Mutating a minibinder against TtuA

The target is the HTH-type transcriptional regulator TtuA from Pseudomonadota.

Target sequence: MTHLLNEMSGLIAFVRTVEVGSFSAAARDLKTSPSAISKSVGRLEKLVGSRLFLRSTRALTLTPDGQMLFERIGPLLRELDASDDGLSSSSGLL

Starting binder sequence: NNKLRLKKMLAAIKIMLKQFIPILYDLSKKTGDEEDRKKLLKVYKKAQKSYEDVEKEIEELEKNQ

Predicted starting complex, target first:
Amino acid sequence: MTHLLNEMSGLIAFVRTVEVGSFSAAARDLKTSPSAISKSVGRLEKLVGSRLFLRSTRALTLTPDGQMLFERIGPLLRELDASDDGLSSSSGLL
Amino acid sequence: NNKLRLKKMLAAIKIMLKQFIPILYDLSKKTGDEEDRKKLLKVYKKAQKSYEDVEKEIEELEKNQ
């Protein structure tokens, strides 16, 4: 259970980072730190055995594997957002 | 080889979906709100479909010459 929740957190961090274009913006959106986002994405990259982002100077660019993961998982998480209310509601645990 | 990388990535996605699917179902059983339950079951069914599609894609890569 706990490992699965960590893996889901990494997927959420990854998808949000792609959508908003930076770790910092994703961190603000998810109410966490940029280092936590980067760490969660790093764990996801180790799990899949591939880099999901290329390092560029200004922008995060998806690798081919990152693009594929986003295309397969992103729609599921978006539907879950729609299922879950407005989500960004902190009352999700309440 | 691009086919090998694609197959490995599809396999990783398949594993994630396999772990994700039972969590969605369990949450749907624990949720008392009928609207949330319906939404969770919809995502659960879409995750199952995606899993099946990934399996077919892996098979096609293995057969495609």
């Amino acid at each position: 259970m706990t490992h699965l929740l960590n893996e889901m957190s990494g997927l959420i961090a990854f998808v949000r980072t792609v959508e908003v274009g930076s770790f910092s913006a994703a961190a603000r959106d998810l109410k966490t730190s940029p280092s936590a986002i980067s760490k969660s994405v790093g764990r996801l990259e180790k799990l899949v055995g591939s880099r999901l982002f290329l390092r560029s100077t200004r922008a995060l660019t998806l690798t081919p594997d990152g693009q594929m993961l986003f295309e397969r998982i992103g729609p599921l998480l978006r539907e879950l957002d729609a299922s879950d209310d407005g989500l960004s509601s902190s009352s999700g645990l309440l | 080889n691009n086919k090998l990388r694609l197959k490995k990535m599809l396999a990783a996605i398949k594993i994630m979906l396999k772990q994700f699917i039972p969590i969605l179902y369990d949450l749907s059983k624990k949720t008392g709100d009928e609207e949330d339950r319906k939404k969770l079951l919809k995502v659960y069914k879409k995750a199952q479909k995606s899993y099946e599609d990934v399996e077919k894609e892996i098979e096609e890569l293995e057969k495609n010459q």

All structures and binding effects described here were computed, and none was measured in an experiment.

Trial 1. D36Y+K46E was predicted to render the binder neither more nor less potent at binding the target. In the binder's second helix, D36 had only grazed target S83, whereas Y36 packed against target S83 and D84. K46 had formed a salt bridge with target E79, which the like-charged E46 could not keep. A gain and a loss may have cancelled, though the pair did not separate them. The starting design remained the current lead.

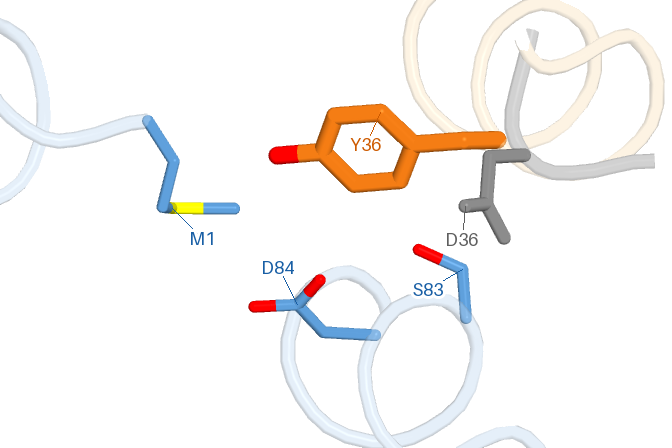
Binder mutation D36Y beside target M1, S83 and D84, with the old side chain in gray, the new one in orange and target residues in blue. These views use one predicted model apiece and draw its polar contacts as dashes; the discussion ignores those that don't recur across predictions.

Trial 2. With V54A in place, predicted binding stayed level. V54, in the binder's second helix, had made only glancing contact with target R72, and the smaller alanine made no lasting contact. The valine apparently contributed little, and the mutation was not carried forward.

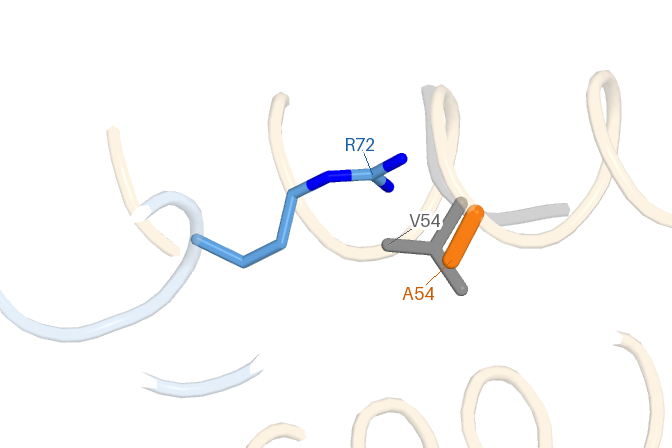
Binder mutation V54A with target R72.

Trial 3. With M16L, the modelled complex seemed more tightly bound. In the binder's first helix, M16 had rested on target L11 and V48, while L16 lay against target L44 and L47. Both side chains are hydrophobic, but leucine is branched and less flexible, and may have fitted this leucine-rich patch better. The variant became the current lead.

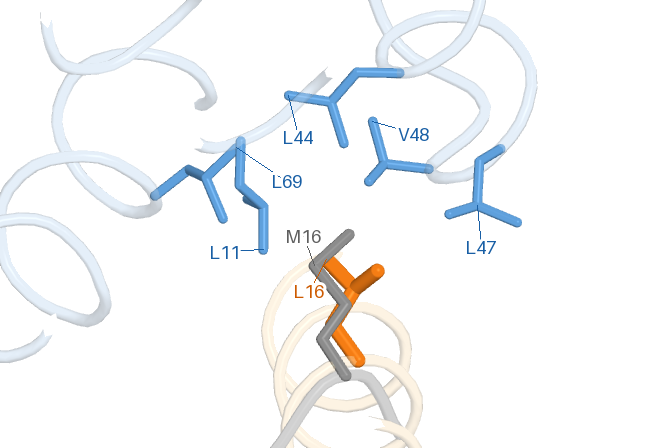
Binder mutation M16L with target L11, L44, L47, V48 and L69.

Trial 4. Given V43Y, the variant was expected to fall short of the current lead in binding the target. V43, in the binder's second helix, had nestled against target L76, E79 and L80. The tyrosine variant could not be placed reliably, so its contacts were unknown, but a large ring with a polar tip may have been too much for this site. V43 was kept.

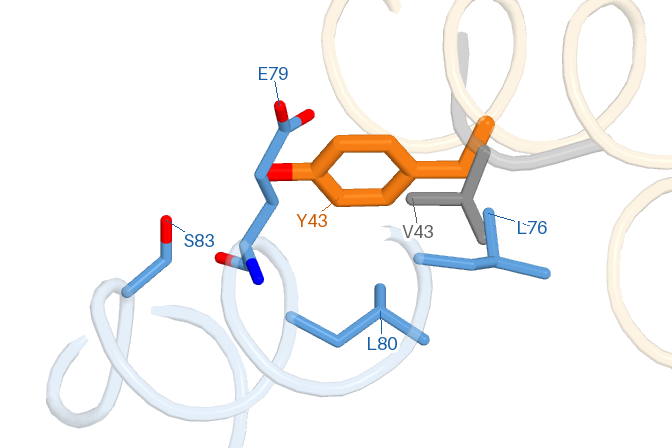
Binder mutation V43Y with target L76, E79, L80 and S83.

Trial 5. R5M+L17E likely made the binder a far looser one than the current lead. In the binder's first helix, R5 had formed a salt bridge with target D65, and L17 had packed against target I73. The variant's position on the target was uncertain. Methionine cannot form that bridge, and glutamate would bring a charge to a hydrophobic contact, so either could have been responsible. Both were discarded.

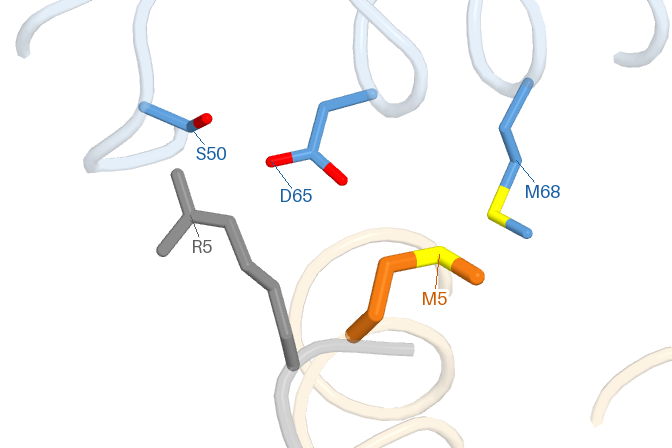
Binder mutation R5M with target S50, D65 and M68, the variant overlaid on the earlier design's pose.

Trial 6. E57A was predicted to render the binder less potent at binding the target. E57, late in the binder's second helix, had paired with the positive charge of target R72. No dependable binding arrangement emerged for the variant, but alanine cannot form a salt bridge, which suggested that this one was useful. E57 stayed.

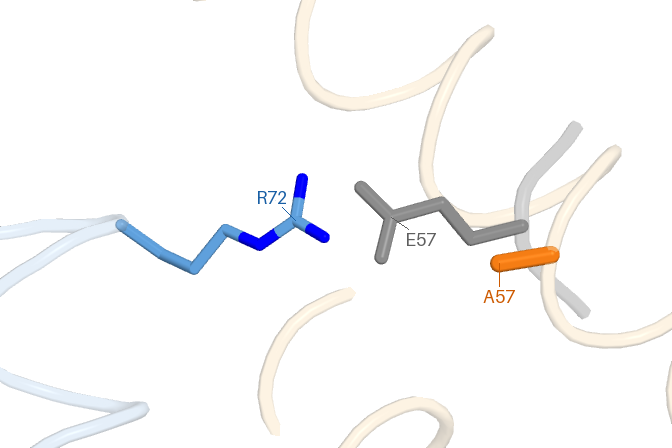
Binder mutation E57A with target R72.

Trial 7. With R5Q+F20L in place, computed binding held level. In the binder's first helix, Q5 replaced the salt bridge to target D65 with a hydrogen bond to the same residue. F20 had covered target E7, M8 and L11, whereas the smaller L20 reached only M8. A polar partner for D65 and a smaller hydrophobic group thus seemed tolerable, at least together. The current lead was unchanged.

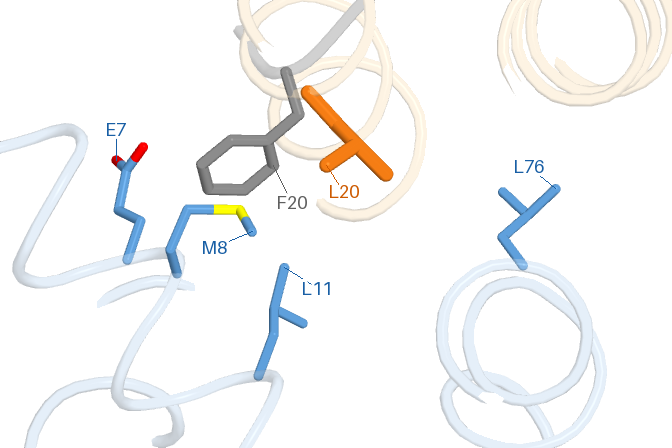
Binder mutation F20L with target E7, M8, L11 and L76.

Trial 8. With I23Y+S50E, the complex seemed more tightly bound in the prediction. In the binder's first helix, I23 had touched target H3, L4 and E7, while Y23 lay on target L4 and M8, a hydrophobic surface suited to a ring. In the second helix, S50 had hardly reached target R72, but E50 packed against it and formed a salt bridge. Binder L16 also gained contact with target L11, and binder F20 with target L80. Either mutation could have helped, and both entered the current lead.

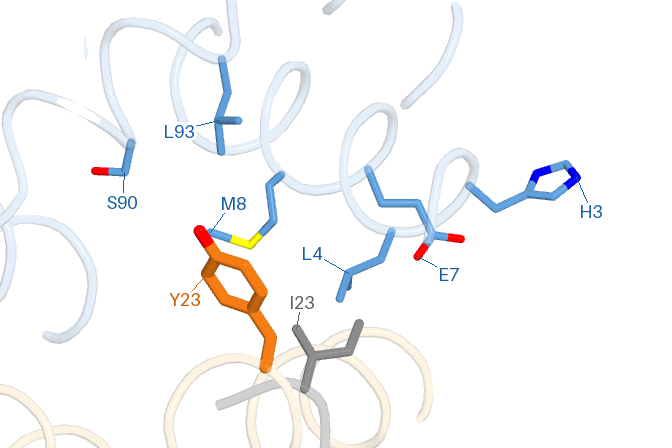
Binder mutation I23Y with target H3, L4, E7, M8, S90 and L93.

Trial 9. Given D36R+E50R, both in the second helix, the variant was expected to surpass the current lead in binding. D36 had only brushed the like-charged target D84, whereas R36 formed a salt bridge with it. R50 gave up the bridge to target R72 but still packed against that residue and hydrogen-bonded to its backbone. Binder L10 gained contact with target R72, and binder I13 and L16 with target I73, while binder M9 lost target L69 and binder V43 lost target L80. Charge pairing in the acidic loop was a plausible benefit, though neither mutation was isolated. Both were carried forward.

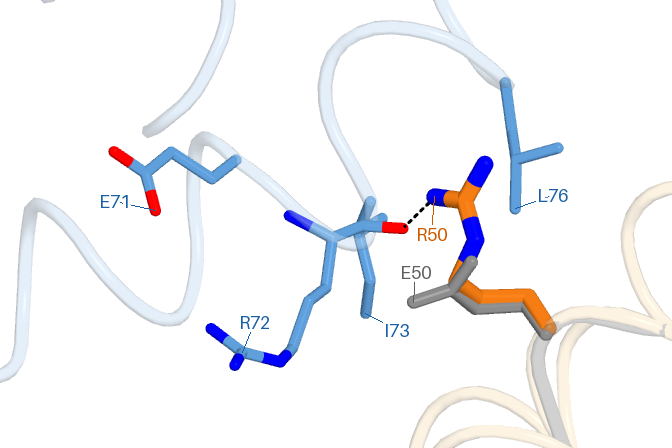
Binder mutation E50R with target E71, R72, I73 and L76.

Trial 10. L6A+M9F likely made the binder much looser than the current lead. In the binder's first helix, L6 had packed on target M68, which A6 scarcely reached. F9 kept the contacts of M9 with target V48, D65 and M68 and added S50, L52 and L69, but binder L16 lost target I73. Wider contact was no guarantee of a better fit: the rigid ring may have shifted the helix, or the alanine may have left M68 poorly covered. Neither was kept.

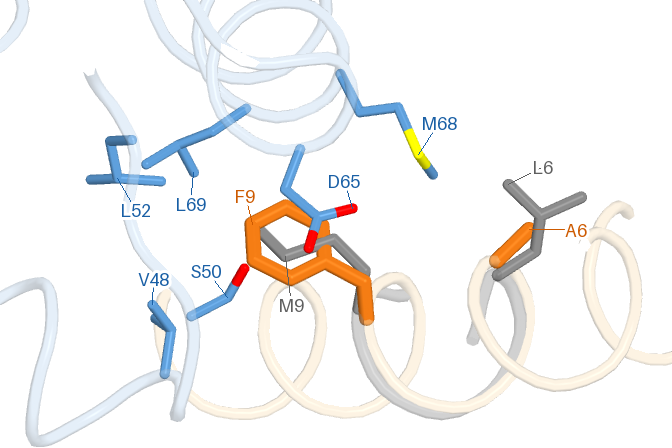
Binder mutations M9F and L6A with target V48, S50, L52, D65, M68 and L69.

Trial 11. R50G was predicted to render the binder less potent at binding. Glycine lost both the packing on target R72 and the hydrogen bond to its backbone. Other contacts shifted too: binder L10, I13 and L16 let go of target R72, I73 and L44, respectively, while binder K8, M9 and L16 picked up target G49, L69 and E7. A long side chain here probably steadied the interface, and glycine may also have weakened the second helix. R50 was retained.

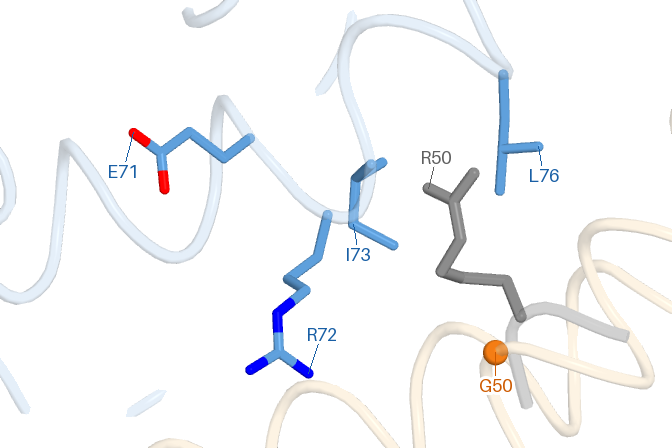
Binder mutation R50G with target E71, R72, I73 and L76.

Trial 12. With I13R+Y23Q in place, predicted binding fell sharply. In the binder's first helix, I13 had sat among target M68, L69, R72 and I73, and Y23 on target L4 and M8. The variant had no trustworthy placement. Arginine would bring a positive charge into a largely hydrophobic site beside R72, and glutamine would remove an aromatic surface, but their shares of the loss were unknown. The current lead stood.

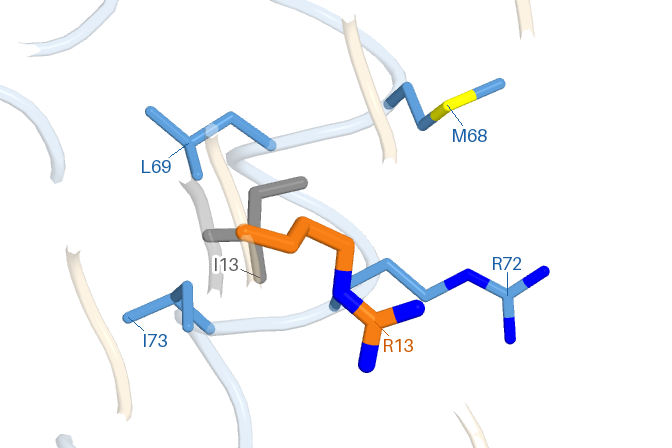
Binder mutation I13R with target M68, L69, R72 and I73.

Trial 13. With L6I, the modelled complex seemed more tightly bound. Near the start of the binder's first helix, both leucine and isoleucine packed against target M68, so the contacts did not explain the difference. The two have the same size but branch at different carbons, which may have subtly altered the fit. The variant became the current lead.

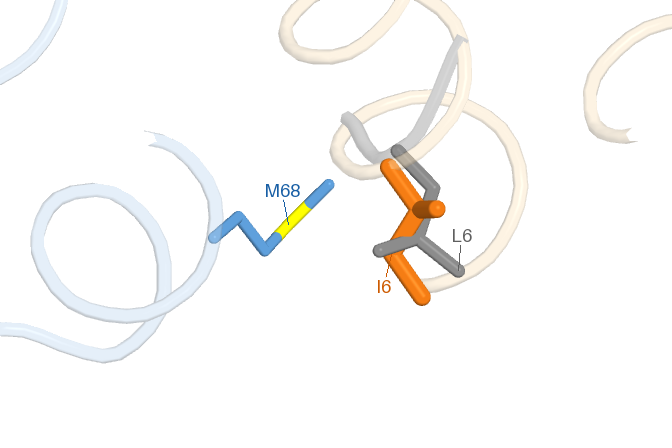
Binder mutation L6I with target M68.

Trial 14. Given I13L, the variant was expected to fall far short of the current lead in binding. Binder L13 kept target R72 and I73 but no longer reached M68 and L69, and binder L16 lost target I73. Hydrophobicity alone was apparently not enough here: the site seemed to need the shape of isoleucine, which branches close to the backbone. I13 was kept.

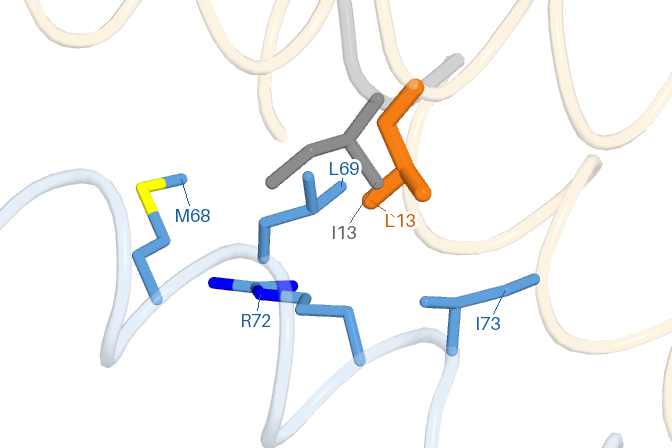
Binder mutation I13L with target M68, L69, R72 and I73.

Trial 15. V43L likely made the binder neither tighter nor looser than the current lead. Binder L43 packed on target L76, E79 and L80, just as valine had, and binder R50 gained contact with target L76. Taken with V43Y, this suggested room for a slightly larger aliphatic group but not a bulky ring. The mutation was not adopted.

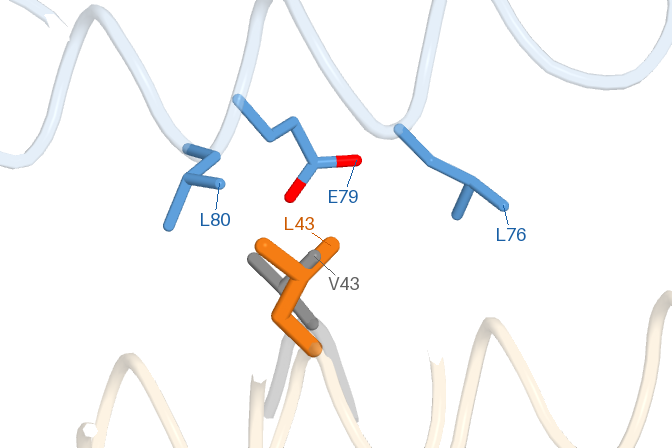
Binder mutation V43L with target L76, E79 and L80.

Trial 16. D26M was predicted to leave the binder's potency about the same. At this position late in the first helix, neither aspartate nor methionine made persistent contact with the target. The added hydrophobic group presumably had nothing to pack against, and D26 stayed.

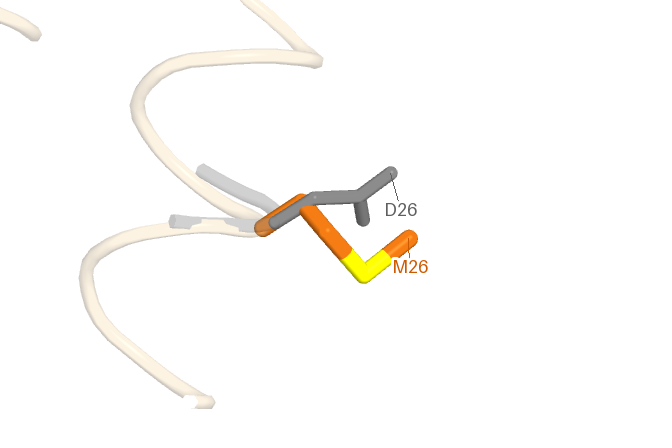
Binder mutation D26M, with no target residue near enough to be drawn.

Trial 17. With K39R in place, computed binding stayed level. K39, in the binder's second helix, had skimmed target D81 and A82, whereas R39 packed on target S83 and hydrogen-bonded to its backbone. The new contacts brought no evident benefit, perhaps because a hydrogen bond to an exposed loop merely replaces one to water. K39 was retained.

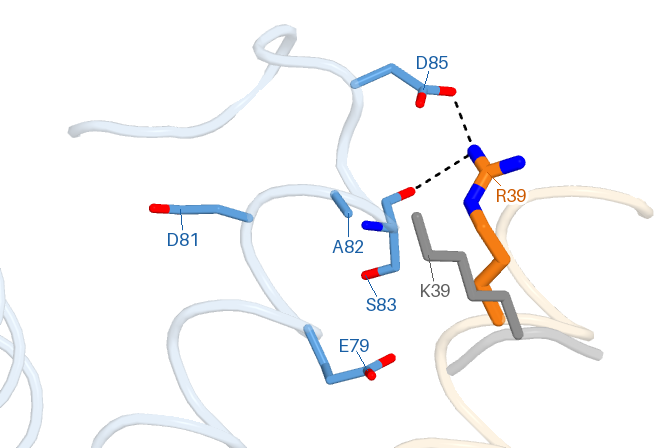
Binder mutation K39R with target E79, D81, A82, S83 and D85.

Trial 18. With A12L, the predicted complex seemed more loosely bound. Both residues packed against target V48 from the binder's first helix. With leucine, however, binder L16 lost target L44 and I73, and binder Q19 lost its hydrogen bond to target E7. The extra bulk probably held the helix away from the target, and A12 was kept.

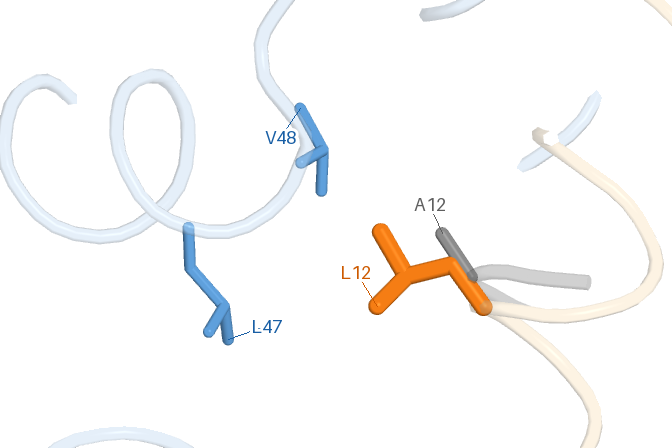
Binder mutation A12L with target L47 and V48.

The best design overall was the lead from trial 13, carrying L6I+M16L+I23Y+D36R+S50R. It was predicted to bind far better than the starting design, and its interface was modelled with confidence.

Final binder sequence: NNKLRIKKMLAAIKILLKQFIPYLYDLSKKTGDEERRKKLLKVYKKAQKRYEDVEKEIEELEKNQ

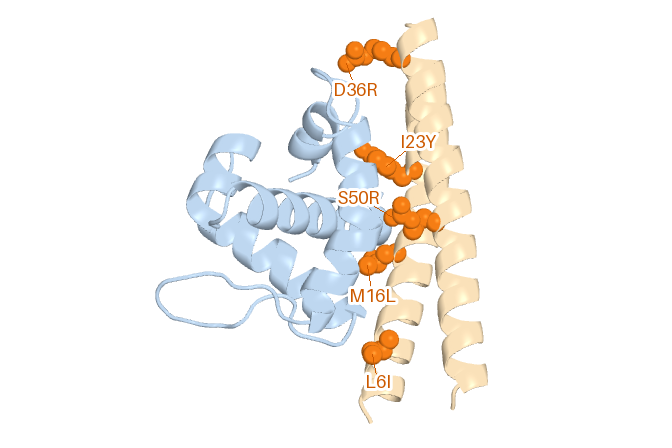
The whole final complex, with the target in pale blue, the binder in pale orange and side chains that differ from the start as orange spheres.

The predictions favor a closely fitted hydrophobic face on the binder's first helix. Its most shape-sensitive position appeared to be 13, with isoleucine against target M68, L69, R72 and I73. They also favor isoleucine at binder position 6 on target M68, leucine at 16 among target L11, L44 and I73, and a small alanine at 12 against target V48. Binder M9, L17, F20 and Y23 completed this face, although they were varied only in pairs of mutations. On the second helix, valine or leucine at 43 suited target L76, E79 and L80.

Around this core, the predictions favor glutamate at binder position 57 to pair with target R72, and a long side chain such as arginine at 50 to lie against it. The best design also set positive charges opposite the target's acidic residues, with less direct evidence for each: binder R5 with D65, K46 with E79, and R36 with the acidic loop, where its final partner was D85.

The predictions argue against extra bulk at binder positions 12 and 43, leucine at 13, glycine at 50 and removing the charge at 57. Variants that put a charge at 13 or 17, or combined alanine at 6 with a ring at 9, were predicted to bind much more weakly. The changes tried at peripheral positions 26, 39 and 54 made little predicted difference.